# Tuning a minibinder against a tetratricopeptide repeat protein

The target is a tetratricopeptide repeat protein from Gimesia chilikensis.

Target sequence: MNSDELFEKACLANNNGLWLVSARLFRRLIELKDIRAFSWLADQYQHGKGVSQSQEKAIELYLEAIALGDANSAFNLGACYLSGHHGIDQDYEKGIHFMKLAEELGSELDVQRILDSYHNRM

Starting binder, the first template: MKKEARFEIQNRAGQVARAIKEIEDVLSSGKSDEEKSKEVKSLAREAFFWADIIEELLEKEAK

Structure prediction before any mutation:
Amino acid sequence: MNSDELFEKACLANNNGLWLVSARLFRRLIELKDIRAFSWLADQYQHGKGVSQSQEKAIELYLEAIALGDANSAFNLGACYLSGHHGIDQDYEKGIHFMKLAEELGSELDVQRILDSYHNRM
Amino acid sequence: MKKEARFEIQNRAGQVARAIKEIEDVLSSGKSDEEKSKEVKSLAREAFFWADIIEELLEKEAK
């Protein structure tokens, strides 16, 4: 099974609430150096999905993926700081910093449009 | 629509649902009314944040 097929299985398991299975598959993907898996597993730790909830492990995984150039992890870490949930104190400056870093790393999302919409709802 | 984009959209929809569930938990908690109001507003903003991402993913995939 190639990395793309394994990633599809992991995402399907996650989306169907098979949390233990998805966490195991994302860990295997990380061992195979599939950078996409970092943000998905980090989300599971952030929310305690099939793993013991750990904000520290979630941040570690996001930062590891960012060091490898993963824009999605920068975007997700920025979102965590903007909303300030699950043990992260809200920090707008850090949130904006990581959102802009996601853009620099190649995020296809319109970061400014998303930030403007978020701000207008404050 | 690409399978990866579909998975991402479904994951973000799950984040919206989770934020709504947390609103219910906050309202059932022993927190003060002031704390409940503040947290409910924050969770509502989070839900809209994920919805905005879903909208952009759908727009990108429609082109």

Every structure and outcome here is computed by a prediction model, not measured.

## 1. Glu8 to Trp and Arg18 to Leu

In the binder's first helix, Glu8 grazes the target's Trp40, while Arg18 hydrogen-bonds to target His47 and His86. The double swap is predicted to leave the binder about as able to bind, so the template stays.

Trp8 rests against target Ser39 and Trp40, and Leu18 against His86, while binder Glu22 loses its hydrogen bond to that histidine. Added packing may offset the lost polar contacts.

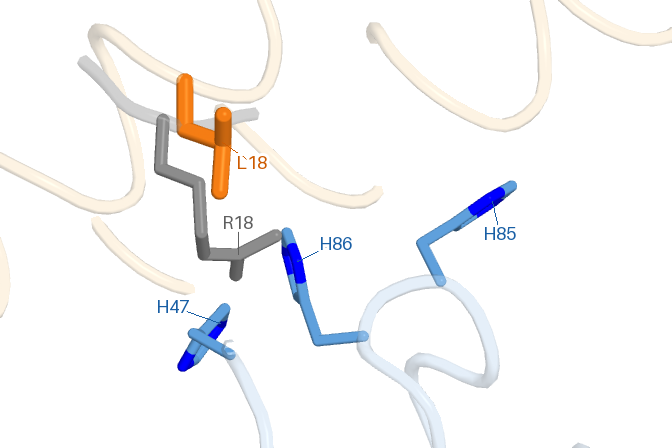
Arg18 to Leu, with the old side chain in gray, the new one in orange, and target His47, His85 and His86 in blue. Only one of the repeated predictions is pictured each time, with dashes for its possible hydrogen bonds; the text counts only contacts that most of the models share.

## 2. Leu57 to His

Leu57, in the binder's second helix, leans on the target's Leu109. The computed verdict on histidine is detrimental, and the swap is dropped.

The model cannot place the new side chain reliably. One possibility is that a polar ring suits this greasy spot poorly.

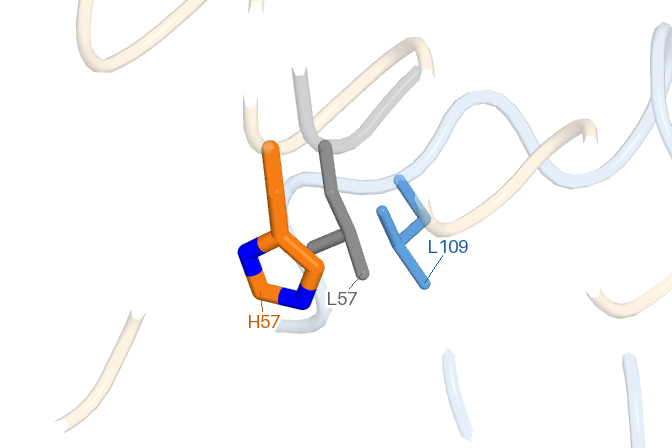
Leu57 to His, beside target Leu109.

## 3. Glu22 to Arg

Glu22, in the binder's first helix, hydrogen-bonds to the target's His86. The model suggests that arginine hinders recognition of the target, so glutamate stays.

There is no dependable pose to inspect. The same bond vanishes in trial 1 at no net cost, which hints that arginine's charge or bulk is the problem.

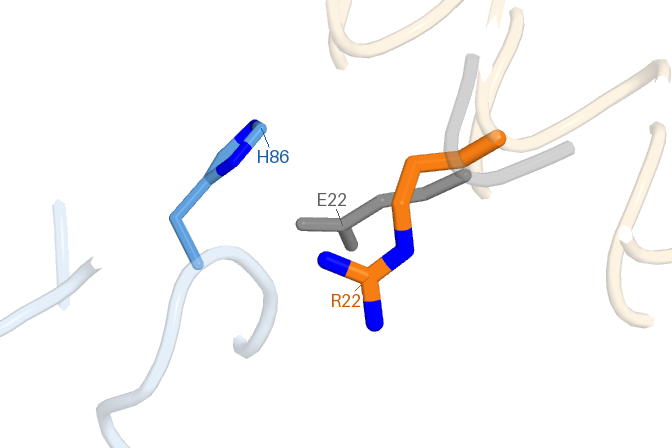
Glu22 to Arg, beside target His86.

## 4. Phe49 to Leu

Phe49, in the binder's second helix, sits among the target's Phe75, Ala79, Met99, Ile114 and Tyr118. With leucine in place, the binder is predicted to outbind the template, and it becomes the new one.

Leu49 keeps target Phe75, Ala79 and Tyr118, and binder Ile53 now reaches target Leu109. A smaller hydrophobic side chain may let the helix settle more comfortably, even though it touches less itself.

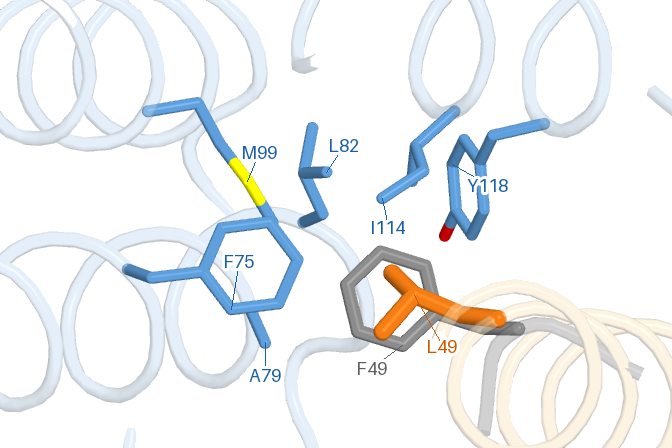
Phe49 to Leu, among target Phe75, Ala79, Leu82, Met99, Ile114 and Tyr118.

## 5. Phe7 to Asn

Phe7, in the binder's first helix, lies across the target's Glu8, Cys11, Leu12 and Trp40. The asparagine variant is expected to bind about as strongly, and the template is unchanged.

Asn7 still touches target Cys11 and Trp40 and hydrogen-bonds to target Glu8, which loses its salt bridge with binder Lys3. This partly polar patch seems to accept either a ring or a small amide.

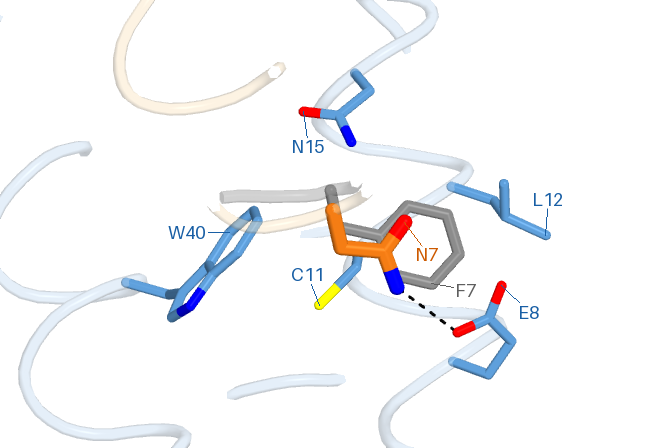
Phe7 to Asn, with target Glu8, Cys11, Leu12, Asn15 and Trp40.

## 6. Glu39 to Ala

Glu39, in the binder's second helix, only brushes the target's His85. The prediction rates alanine as inconsequential, and it is not adopted.

Ala39 makes the same glancing contact, so this position probably lies too far toward the rim to contribute much.

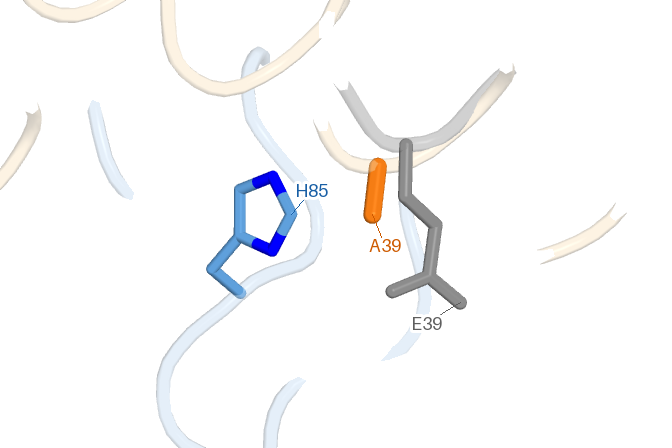
Glu39 to Ala, near target His85.

## 7. Ile53 to Val

Ile53, in the binder's second helix, rests on the target's Phe75 and Leu109. Valine is predicted to leave the binder better able to bind, and it joins the template.

Val53 keeps both partners, and binder Trp50 gains contact with target Phe75. As at position 49, trimming a hydrophobic side chain may make room for its neighbors to fit.

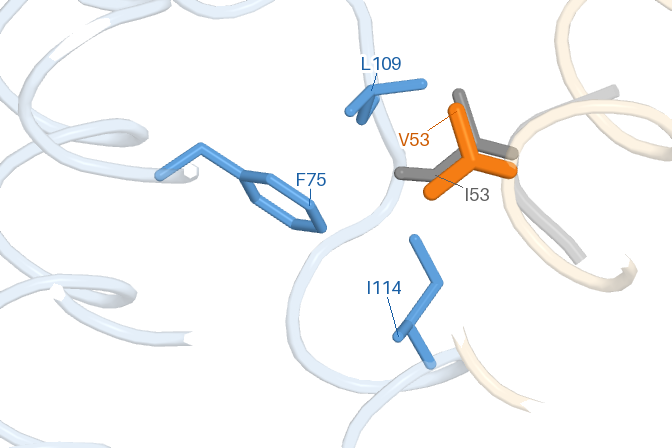
Ile53 to Val, with target Phe75, Leu109 and Ile114.

## 8. Gln15 to Tyr and Asp52 to Leu

Gln15, in the binder's first helix, hydrogen-bonds to target Asp43, and Asp52, in the second, forms a salt bridge with target Arg121. The model suggests that these swaps together hinder recognition, so neither is kept.

Tyr15 merely rests against target Asp43, and Leu52 contacts target Ile114, Ser117 and Tyr118. Packing seems a poor substitute for polar partners to those charged residues, though either swap could be responsible.

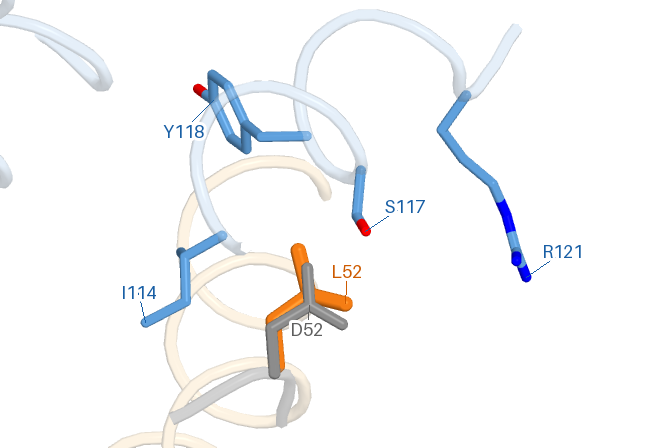
Asp52 to Leu, with target Ile114, Ser117, Tyr118 and Arg121.

## 9. Asp52 to Glu

This swap lengthens binder Asp52, the partner of target Arg121, while preserving its charge. With glutamate in place, the binder is predicted to underperform the template, and aspartate stays.

Glu52 pairs with target Arg113 instead and touches Ile114 and Ser117. Both replacements tried here give up the Arg121 bridge, suggesting that reach matters as well as charge.

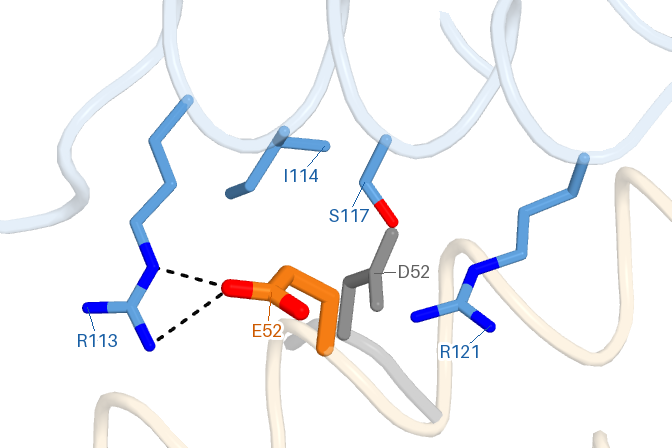
Asp52 to Glu, with target Arg113, Ile114, Ser117 and Arg121.

## 10. Glu8 to Asp and Arg18 to Lys

In the template's first helix, Glu8 skims target Trp40 and Asn72. Binder Arg18 bridges to target Asp43, hydrogen-bonds to His47 and sits near the similarly charged Lys49. The double variant is expected to bind about as strongly and is set aside.

Asp8 remains peripheral, and Lys18 simply leans on target His47. Relief from repulsion may balance the loss of arginine's polar bonds.

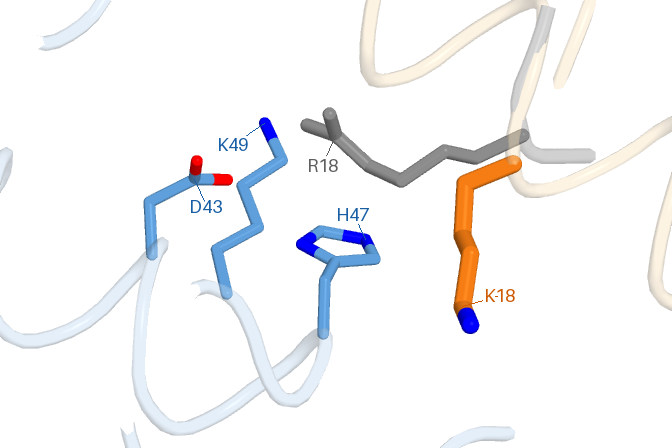
Arg18 to Lys, with target Asp43, His47 and Lys49.

## 11. Glu56 to Arg

Glu56, in the binder's second helix, hydrogen-bonds to the backbone of target Asp110, close to that residue's negative charge, and lies against target Arg113 and Ile114. Arginine is predicted to leave the binder far less able to bind, and it is discarded.

No trustworthy pose emerges. Although a positive charge might complement Asp110, a long cationic side chain could repel Arg113 and would be unable to accept a backbone hydrogen bond.

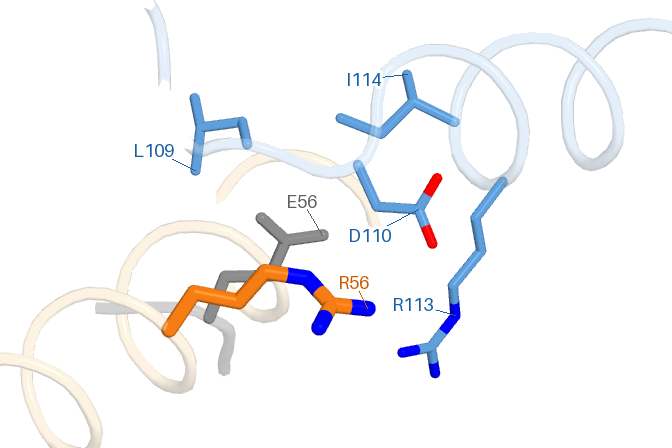
Glu56 to Arg, with target Leu109, Asp110, Arg113 and Ile114.

## 12. Gln15 to Arg

Binder Gln15 hydrogen-bonds to the target's Asp43 from the first helix. The computed verdict on arginine is neutral, so glutamine remains.

Arg15 forms a salt bridge with target Asp43 and a hydrogen bond to Tyr62. These attractive contacts do not explain the flat result, though stripping water from charged groups may cancel the gain.

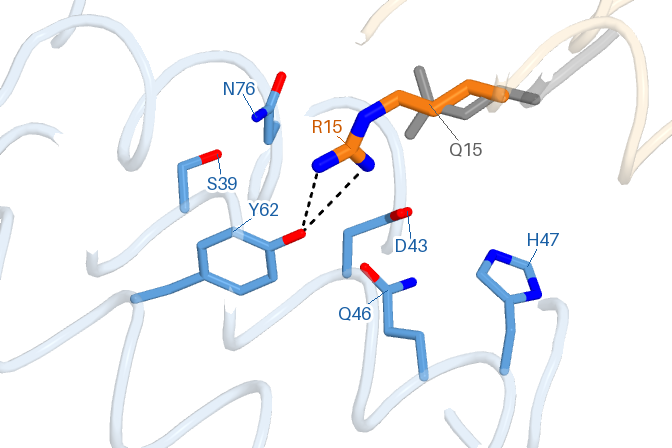
Gln15 to Arg, with target Ser39, Asp43, Gln46, His47, Tyr62 and Asn76.

## 13. Arg12 to Gln and Glu56 to Gln

Arg12, in the binder's first helix, hydrogen-bonds to target Asn76, while Glu56, in the second, holds the backbone of target Asp110. The model suggests that the glutamines enhance recognition, and both enter the template.

Gln12 has no stable partner on the target. Gln56 keeps the backbone bond and adds contact with target Leu109, and binder Glu46 engages target His85. Removing a negative charge beside Asp110 is a plausible benefit, but neither swap is tested alone.

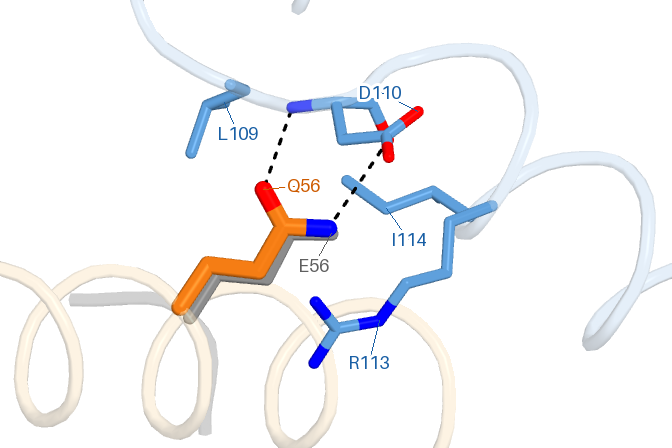
Glu56 to Gln, with target Leu109, Asp110, Arg113 and Ile114.

## 14. Glu46 to Lys

Glu46, in the binder's second helix, touches target Ser83 and hydrogen-bonds to His85. With lysine in place, the binder is predicted to fall short of the template, which keeps its glutamate.

Lys46 touches both residues but lacks the hydrogen bond. The target's His85 loop may prefer an acceptor here to a positively charged donor.

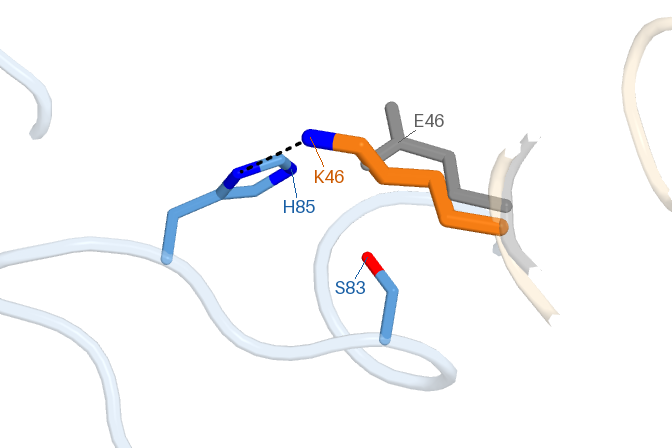
Glu46 to Lys, beside target Ser83 and His85.

## 15. Phe7 to Asn, Asn11 to His and Leu57 to Ile

In the binder's first helix, Phe7 contacts target Glu8, Cys11 and Leu12, and Asn11 rests on target Trp40. In the second, Leu57 now only grazes target Leu109. The triple variant is expected to bind more strongly and becomes the template.

Asn7 hydrogen-bonds to target Glu8, His11 lies against target Trp40 and Asp43, and the backbones of both bond to target Asn15. Ile57 makes no lasting contact. A better polar fit along the first helix may explain the gain, but no single swap earns the credit, and Asn7 alone is neutral on an earlier template.

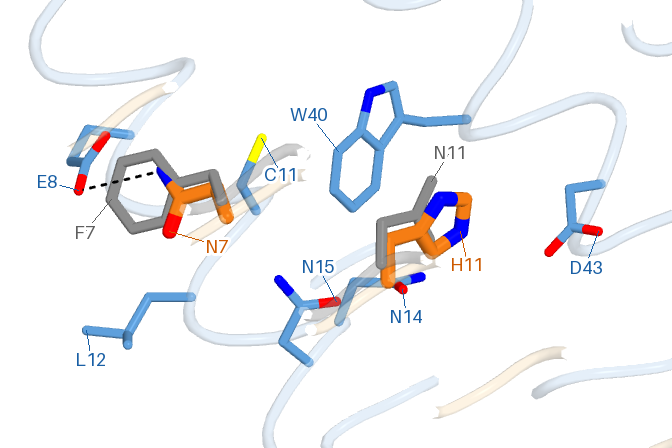
Phe7 to Asn and Asn11 to His, with target Glu8, Cys11, Leu12, Asn14, Asn15, Trp40 and Asp43.

## 16. Arg18 to His

Binder Arg18, in the first helix, hydrogen-bonds to target His47 near the positive Lys49. Histidine is predicted to leave the binder about as able to bind, so the template stands.

His18 keeps the bond and the packing with His47. Together with the leucine and lysine variants, this suggests a tolerant position.

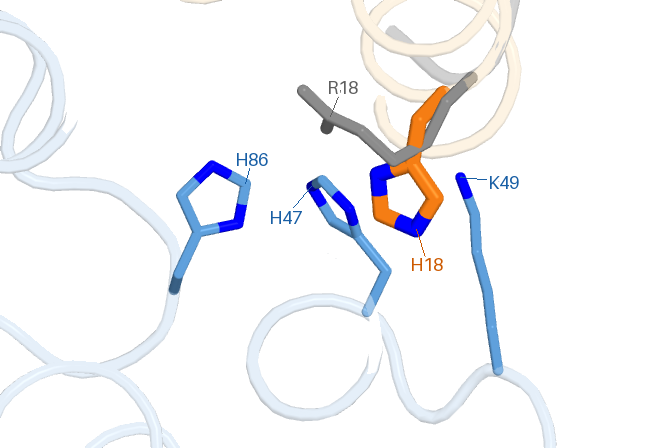
Arg18 to His, with target His47, Lys49 and His86.

## What this target wants from a binder

The best design comes from trial 15 and is predicted to bind far better than the start. It carries Phe7 to Asn, Asn11 to His, Arg12 to Gln, Phe49 to Leu, Ile53 to Val, Glu56 to Gln and Leu57 to Ile.

Final binder: MKKEARNEIQHQAGQVARAIKEIEDVLSSGKSDEEKSKEVKSLAREAFLWADVIEQILEKEAK

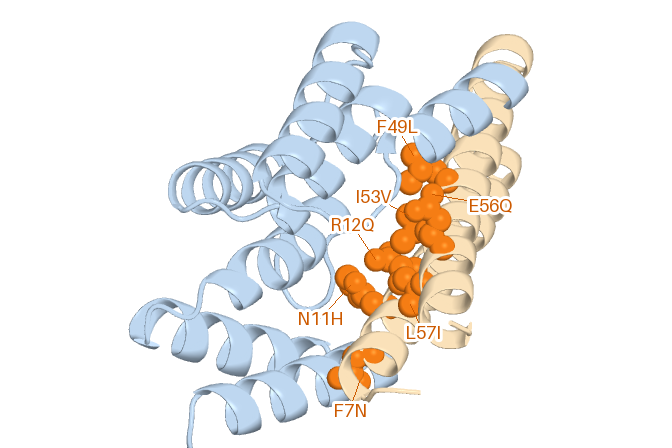
The final complex, with the target in pale blue, the binder in pale orange and the changed side chains as orange spheres.

The predictions favor modest hydrophobic side chains at the center of the binder's second helix. Leu49 and Val53 each beat a larger residue and, with Trp50, cover the target's patch around Phe75, Ala79 and Leu109.

Around that core, they favor well-matched polar groups: a short acid at binder position 52 for target Arg121, and glutamates at 22 and 46 for target His86 and His85. Glutamine at 56 appears to suit the backbone of target Asp110, and binder Asn7 and His11 the surface around target Glu8, Asn15 and Trp40, although those gains come only in combined swaps. Binder positions 8, 18 and 39 look forgiving.

The predictions argue against positive charges at binder positions 22, 46 and especially 56, against histidine in place of an aliphatic residue at 57, and against replacing Asp52, even with a slightly longer acid.